# Substitutions in a minibinder against a lysozyme inhibitor domain

The target is a C-type lysozyme inhibitor domain-containing protein from Sphingomonadaceae.

Target sequence: MTQGHSPQDDQAAALANAAPVELPPSVKSSKKYRCKDSSIVSVDFLSDDLSATVTPAGGSPTPLKAAAAGGPFVAEGFAVSGAGTSINITLPGKGAQACKA

Starting minibinder: SEEAARILYYVTEFGIYAAEKQGVKVDAAETRKAMYERFGGADELSEEELAMAFYKFLKERGKKVPLEVFLQVARRTFEEFRRLRQ

Predicted starting complex, target first:
């Protein structure tokens, strides 16, 4: 959209003039981990340090929450503890595994 | 692609959040289903297509949320993933 000052451009700007958008925390970092069972799991860590998203390869993303900054991050059947290159991941139907980025 | 799947996830979830912050009640399950049916499995996604699809989905259900809200959601999501590649 151009930033003109004609009446037509003023009308376009008015249509785009929404209230400030409140958004959830952004994705701060994302890493792929190889777990002991050779599976690949992606973990996104969000900027509030209280949220993460776990995505097994070929699977769907699941949101996890932490009670304190930095984890552990949990949802039913899921857990992530740590945030660096070596972490522990629990997926539904599996026990906790060591996983490395 | 996996990146496309995660972008779709975040645009959808952040769009639901943003619509609710605009005072609009959104059926999250129906919205997720609609977005995934249209864009699931895509290798590449477009900021504008995602935002427009979300906007039109809500508009068809009588929900009044400006398109710019969803453009801001999609833009931030794509910027985040571009940054994460570095």
């Amino acid at each position: 959209m151009t930033q003109g000052h004609s009446p037509q451009d003023d009308q376009a700007a008015a249509l785009a003039n929404a209230a400030p958008v409140e958004l959830p925390p952004s994705v701060k970092s994302s890493k792929k981990y190889r777990c002991k069972d050779s599976s690949i799991v992606s973990v996104d860590f969000l900027s509030d340090d209280l949220s993460a998203t776990v995505t097994p390869a070929g699977g769907s993303p699941t949101p996890l929450k932490a009670a304190a900054a930095g984890g552990p991050f949990v949802a039913e059947g899921f857990a992530v503890s740590g945030a660096g290159t070596s972490i522990n991941i629990t997926l539904p139907g599996k026990g906790a595994q060591a996983c490395k980025a | 692609s996996e990146e496309a799947a995660r972008i779709l996830y975040y645009v959808t979830e952040f769009g639901i959040y943003a619509a609710e912050k605009q005072g609009v009640k959104v059926d999250a399950a129906e919205t997720r289903k609609a977005m995934y049916e249209r864009f699931g499995g895509a290798d590449e996604l477009s900021e504008e297509e995602l935002a427009m699809a979300f906007y039109k989905f809500l508009k068809e259900r009588g929900k009044k949320v400006p398109l710019e809200v969803f453009l801001q959601v999609a833009r931030r999501t794509f910027e985040e993933f571009r940054r994460l590649r570095q």

All complexes described here are modeled, and the binding outcomes drawn from them are predictions, not measurements.

## 1. Tyr10Thr/Gln72Met

This pair is expected to reduce affinity relative to the starting design, our first reference. In the reference, the binder's Tyr10, on helix 1, lies against target Val27, Asp44 and Thr53 and hydrogen-bonds to the latter two. Gln72, on helix 4, rests on target Val21. The variant cannot be placed reliably on the target, and the two effects cannot be separated.

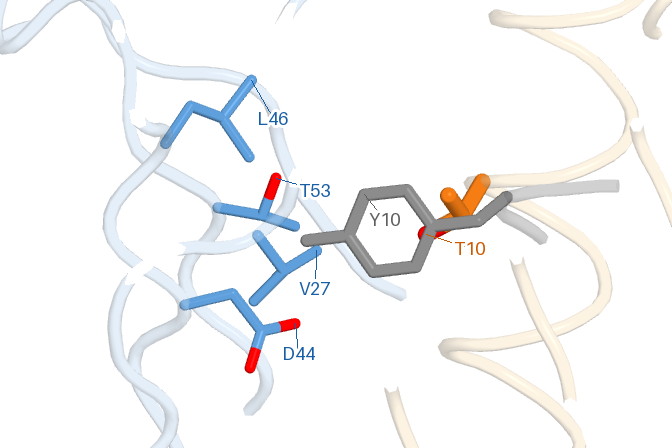
Tyr10Thr beside target Val27, Asp44, Leu46 and Thr53, with the old side chain gray, the new one orange and target residues blue. These views use one predicted model apiece and draw its polar contacts as dashes; the discussion ignores those that don't recur across predictions.

## 2. Phe14Leu/Glu80Lys

Lower affinity is expected from these substitutions. In the reference, Phe14 on helix 1 contacts target Pro24, and Glu80 on helix 4 contacts target Ser26. Shrinking one side chain while reversing the other's charge leaves the binding mode uncertain, and either change could be responsible.

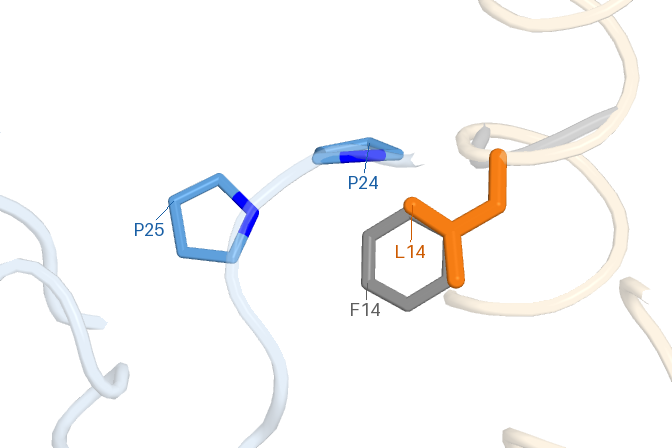
Phe14Leu near target Pro24 and Pro25, with the variant laid onto the earlier design's pose.

## 3. Glu2Asp

Glu2Asp is expected to enhance affinity, and the variant becomes the reference. The shorter acid, in the binder's N-terminal loop, gives up a salt bridge to target Lys32 but keeps its hydrogen bond to Ser42. Meanwhile, binder Arg6 gains contact with target Thr55, and binder Glu68 with target Leu15. These gains may outweigh the ion pair.

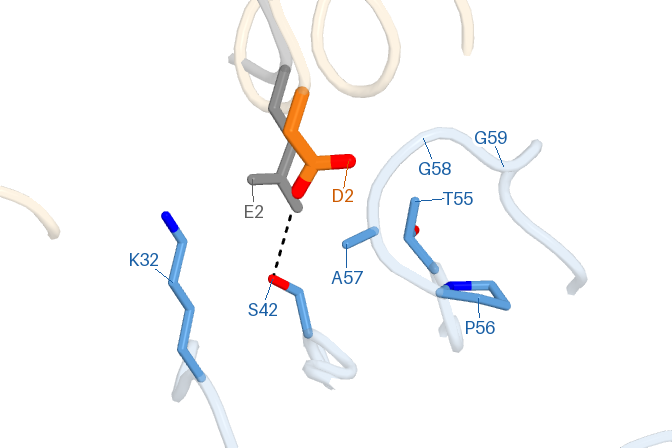
Glu2Asp with target Lys32, Ser42 and Thr55 through Gly59.

## 4. Lys21Asn

Lys21Asn is expected to reduce affinity. Lysine, on helix 1, lies along target Glu22, whereas asparagine hydrogen-bonds to that residue's backbone. Binder Asp2 gains a hydrogen bond to target Gly58, but Arg83 loses one to target Lys28, and Glu68 leaves target Leu15. A long, positive side chain probably suits the acidic neighbor better.

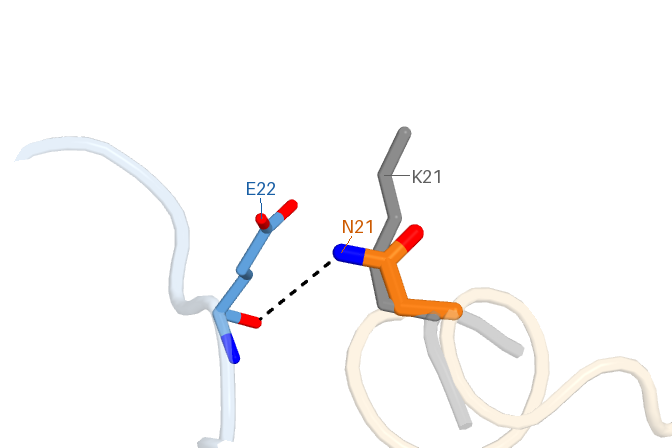
Lys21Asn beside target Glu22.

## 5. Tyr17Lys

The expected result is weaker binding. Tyr17, on helix 1, covers target Glu22, Leu23 and Pro24 and hydrogen-bonds to Glu22. Lysine gives up these contacts and sits near the like charge of target Lys65. Binder Tyr9 newly touches target Pro63, evidently too little to compensate.

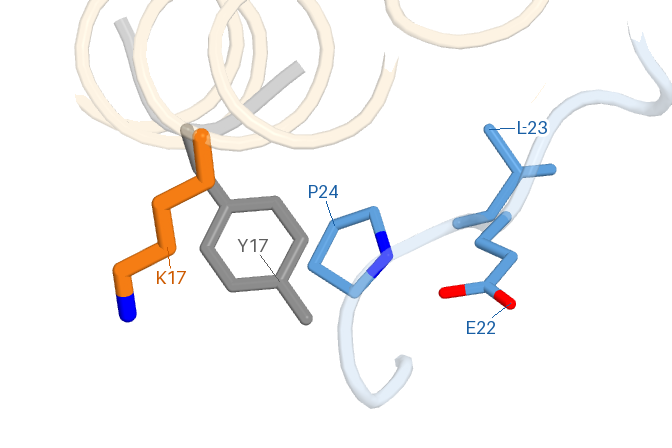
Tyr17Lys with target Glu22, Leu23 and Pro24.

## 6. Val73Ile

This conservative substitution is expected to lower affinity. Both valine and isoleucine, on helix 4, only graze target Leu23. The added methylene brings no new contact, and the interface offers no clear reason for the decline.

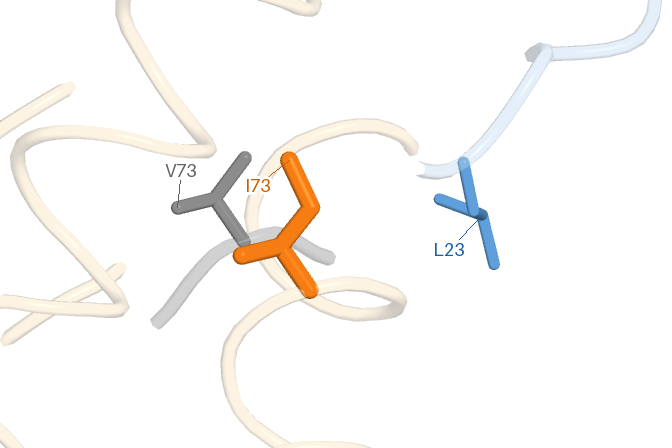
Val73Ile near target Leu23.

## 7. Tyr17Arg

Arginine at position 17 is expected to reduce affinity. It makes no lasting contact with the target, although it could in principle pair with target Glu22. Binder Arg6 also loses its contact with target Thr55. Together with the lysine variant, this suggests that the loop favors a broad ring here over a flexible cation.

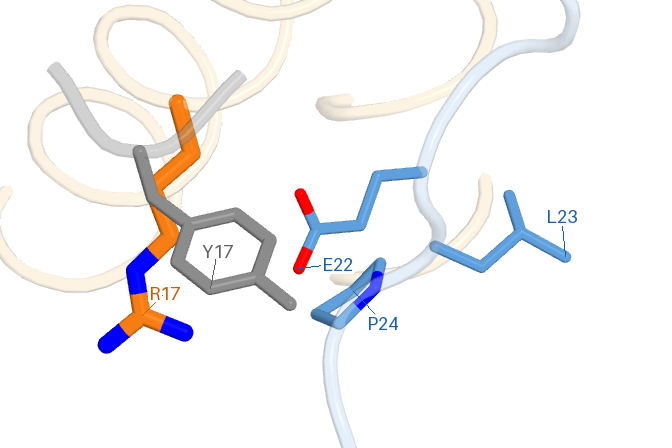
Tyr17Arg with target Glu22, Leu23 and Pro24.

## 8. Tyr10Leu

A large drop in affinity is expected for Tyr10Leu, and the model finds no dependable binding mode. Leucine is hydrophobic but lacks tyrosine's reach and the hydroxyl needed to hydrogen-bond with target Asp44 and Thr53. Nonpolar bulk alone appears insufficient on these strands.

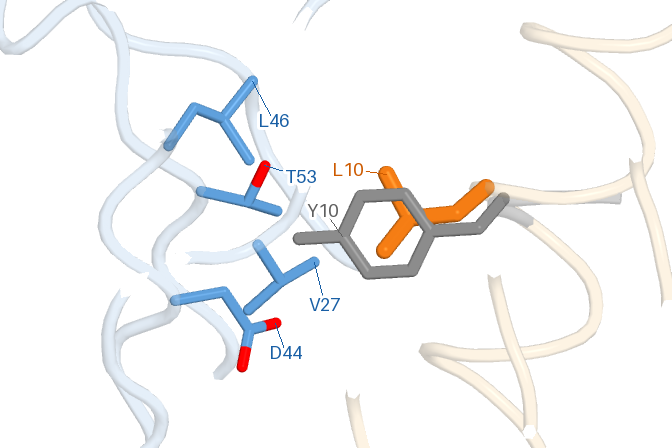
Tyr10Leu with target Val27, Asp44, Leu46 and Thr53.

## 9. Arg76Asn

Arg76Asn is expected to reduce affinity sharply. Arginine extends from helix 4 along target Leu23 and Ser26 and hydrogen-bonds to the backbone of Pro24. Asparagine makes no persistent contact, and binder Gln72 comes away from target Val21. Length probably matters, since a short amide cannot easily reach this loop's carbonyls.

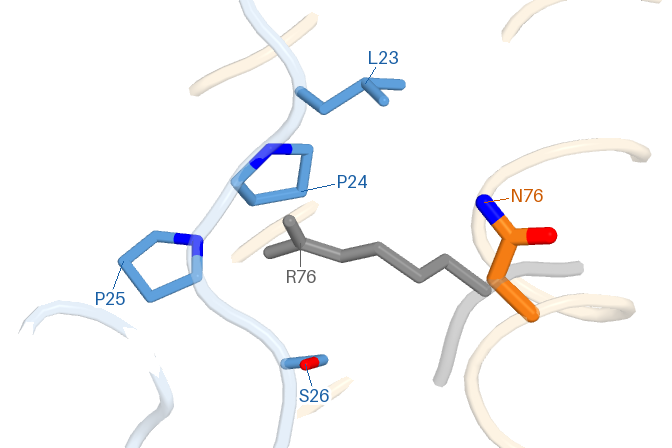
Arg76Asn with target Leu23, Pro24, Pro25 and Ser26.

## 10. Tyr10Ala

With alanine at position 10, expected affinity falls steeply. A methyl group can replace neither the ring's packing against target Val27 nor the hydrogen bonds to Asp44 and Thr53. The binder's placement becomes uncertain, consistent with Tyr10 serving as an anchor.

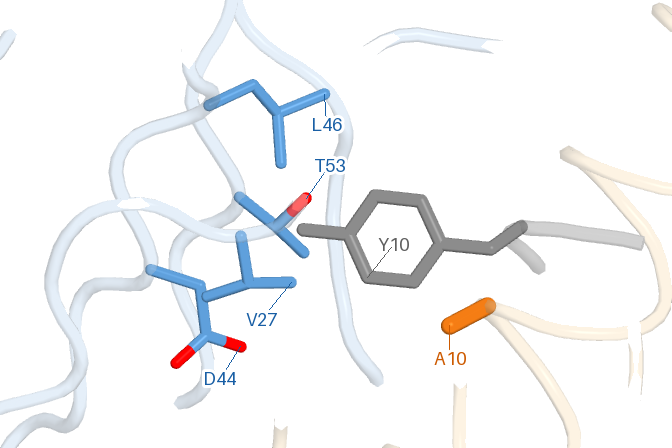
Tyr10Ala with target Val27, Asp44, Leu46 and Thr53.

## 11. Ala5Gly/Lys21Phe

Together, these helix 1 substitutions are expected to reduce affinity. Glycine loses alanine's marginal contact with target Pro61 and may loosen the helix. Phenylalanine still lies against target Glu22 but cannot complement its charge. Either could account for the result.

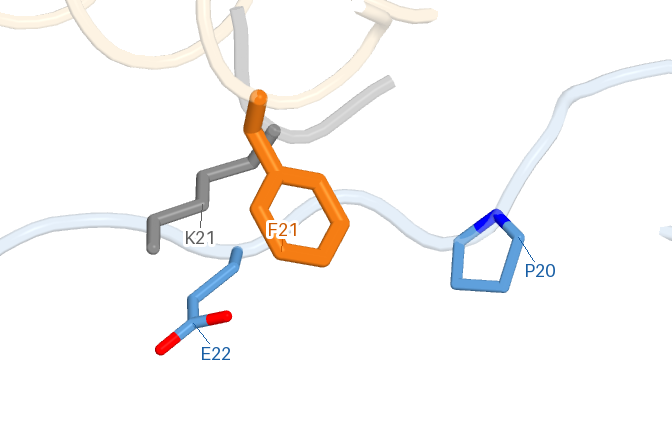
Lys21Phe with target Pro20 and Glu22.

## 12. Tyr10Lys

Tyr10Lys is expected to weaken binding greatly. Although lysine might pair with target Asp44, no reliable complex emerges. Neither charge nor aliphatic bulk has replaced tyrosine, suggesting that this site needs its combination of a rigid ring and a polar tip.

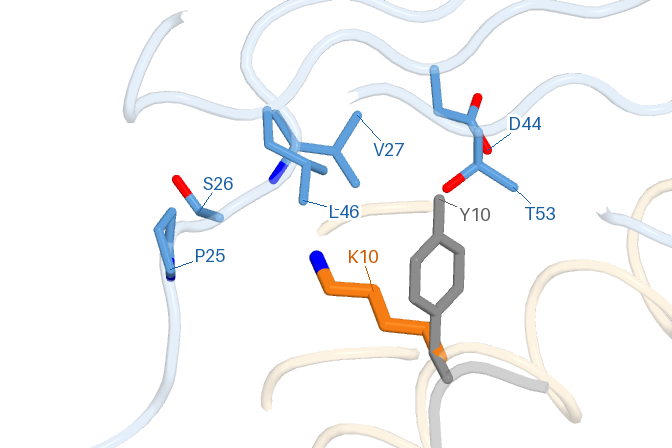
Tyr10Lys with target Pro25, Ser26, Val27, Asp44, Leu46 and Thr53.

## 13. Glu68Met/Phe81Pro

Affinity is expected to fall with these helix 4 substitutions. Position 68 trades target Leu15 for Gln11, and position 81 loses a faint contact with target Asp44. The binder shifts, gaining a backbone hydrogen bond from Thr77 to target Val27 but losing packing on target Val21 and Ser26. Proline may distort the helix, though its effect is not isolated.

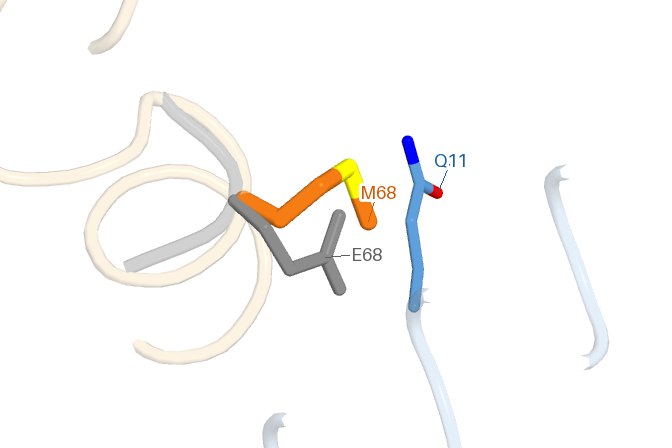
Glu68Met near target Gln11, with the old binder laid onto the new pose.

## 14. Glu80Phe

Glu80Phe is expected to reduce affinity. Glutamate touches target Ser26 and hydrogen-bonds to the backbone of Val27, whereas phenylalanine only rests against Val27. Binder Arg83 also loses its hydrogen bond to that backbone. Exposed peptide groups here seem to prefer polar partners.

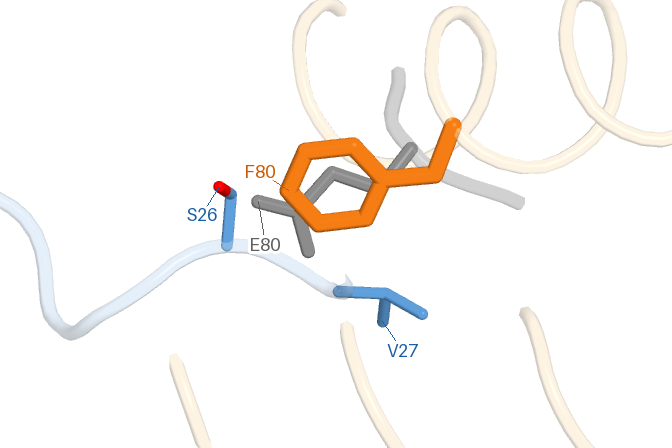
Glu80Phe with target Ser26 and Val27.

## 15. Leu67Lys/Thr77Val

These substitutions are expected to enhance affinity, and both carry into the new reference. Neither helix 4 position contacts the target consistently, before or after. Binder Asp2 gains a backbone hydrogen bond to target Gly58, while Arg83 loses one to target Lys28. The contacts do not explain the gain, which may arise indirectly within the binder.

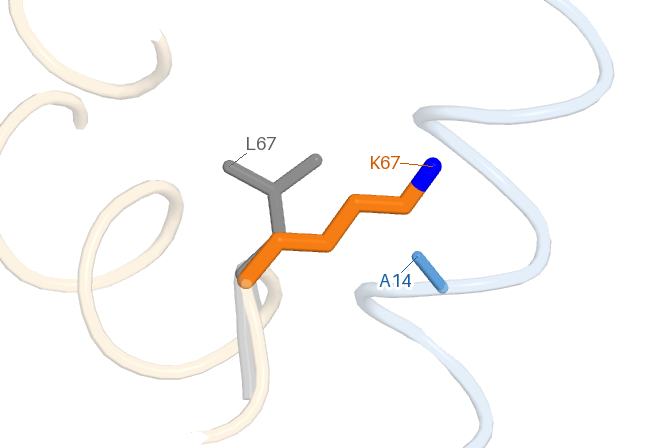
Leu67Lys near target Ala14, with the old binder laid onto the new pose.

## 16. Arg6Phe

Reduced affinity is expected for Arg6Phe. From helix 1, arginine forms a salt bridge with target Asp44, hydrogen-bonds to Ser30 and lies against Thr55. Phenylalanine exchanges all this for contact with Val27. Binder Asp2 gains a salt bridge to target Lys32, but Lys21 loses one to target Glu22. The polar patch probably needs arginine's charge and hydrogen-bond donors.

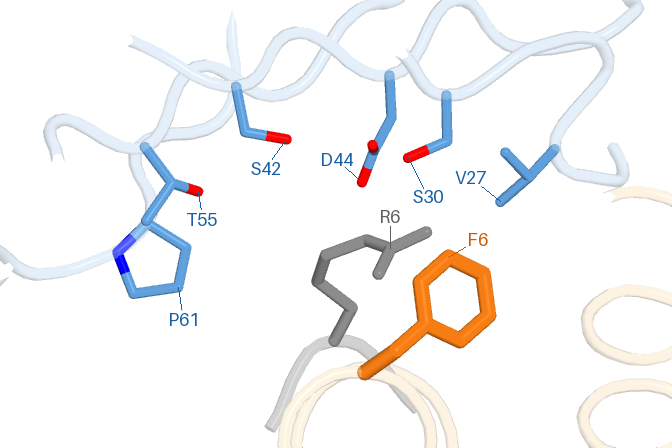
Arg6Phe with target Val27, Ser30, Ser42, Asp44, Thr55 and Pro61.

## 17. Arg6Ala/Glu48Leu

This pair is expected to reduce affinity substantially, and the complex is no longer well defined. Alanine cannot maintain arginine's links to target Ser30 and Asp44, while Glu48, on helix 3, only brushes target Gln11 in the reference. Losing Arg6 is the likelier cause, but Glu48Leu may contribute.

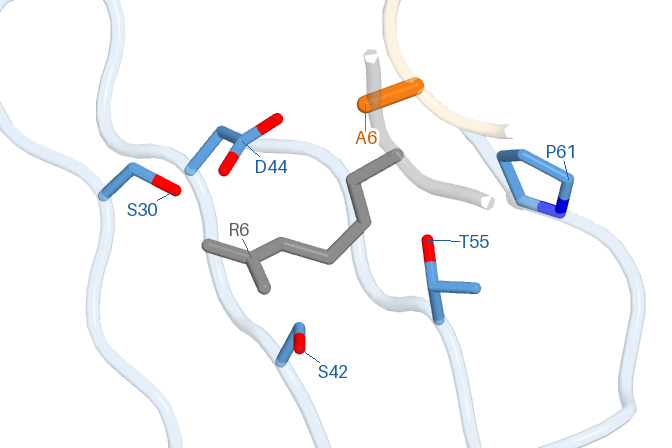
Arg6Ala with target Ser30, Ser42, Asp44, Thr55 and Pro61.

## 18. Phe14Asn

Phe14Asn is expected to enhance affinity markedly, making this variant the reference. Asparagine keeps the contact with target Pro24. Elsewhere, binder Asp2 gains contact with target Ala57, and Arg83 recovers its hydrogen bond to the backbone of target Lys28. A compact, polar side chain may let the binder settle better against the loop.

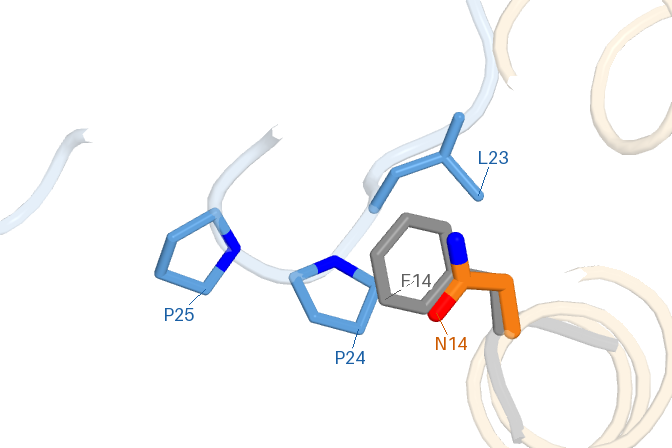
Phe14Asn with target Leu23, Pro24 and Pro25.

## 19. Asn14Phe/Val73Phe

A large loss of affinity is expected from this pair. Both rings contact target Pro24, and Phe73 also presses on Leu23. The binder shifts, and although its Tyr17 gains a backbone hydrogen bond to target Glu22, it loses packing on target Val21, Glu22 and Ala57. Undoing Phe14Asn probably explains part of the loss, and Phe73 may add crowding.

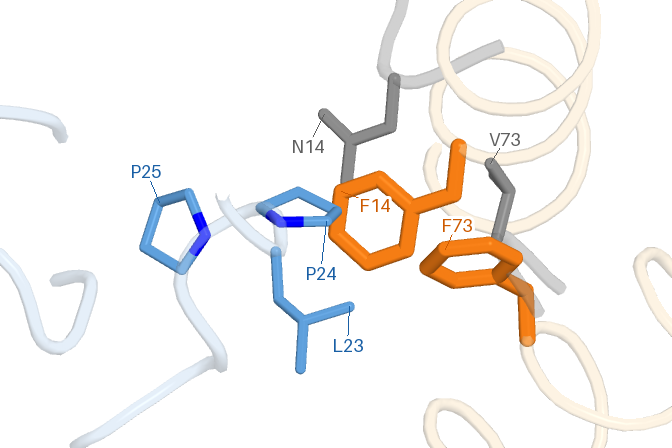
Asn14Phe/Val73Phe with target Leu23, Pro24 and Pro25.

## What the target favors

The best design is variant 18, which carries Glu2Asp/Phe14Asn/Leu67Lys/Thr77Val. Its interface is modeled with confidence, and its expected affinity is far above that of the starting design.

Final minibinder: SDEAARILYYVTENGIYAAEKQGVKVDAAETRKAMYERFGGADELSEEELAMAFYKFLKERGKKVPKEVFLQVARRVFEEFRRLRQ

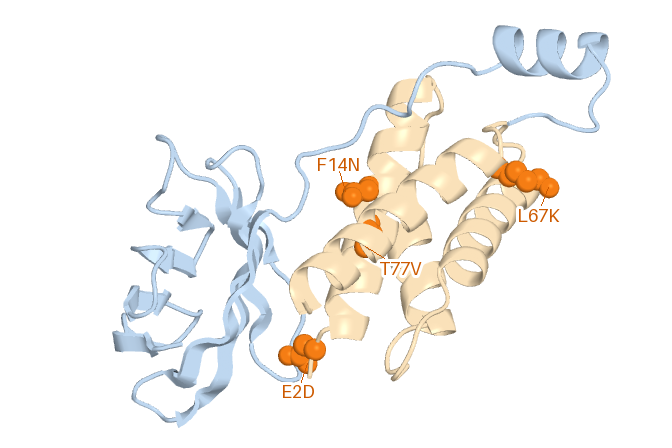
The final complex, with the target pale blue, the binder pale orange and side chains that differ from the start as orange spheres.

On the target's strands, the predictions favor two anchors from binder helix 1. Tyr10 supplies a ring for target Val27 and Leu46 and hydrogen bonds for Asp44 and Thr53. Arg6 supplies a positive charge for the same Asp44 and a hydrogen bond to Ser30. Nearby, the models prefer aspartate to glutamate at binder position 2.

Along the target segment from Val21 to Lys28, the predictions favor the binder's Tyr17 ring over the loop, positive Lys21 beside target Glu22, and compact Asn14 against target Pro24. From helix 4, long Arg76 and Arg83 reach the target backbone, polar Glu80 meets target Ser26, and valine suffices at position 73. Lys67 and Val77 are favored as a pair, without steady target contact.

The models argue against replacing either anchor, shortening Arg76, putting a cation at position 17, or adding hydrophobic bulk at positions 14, 73 and 80.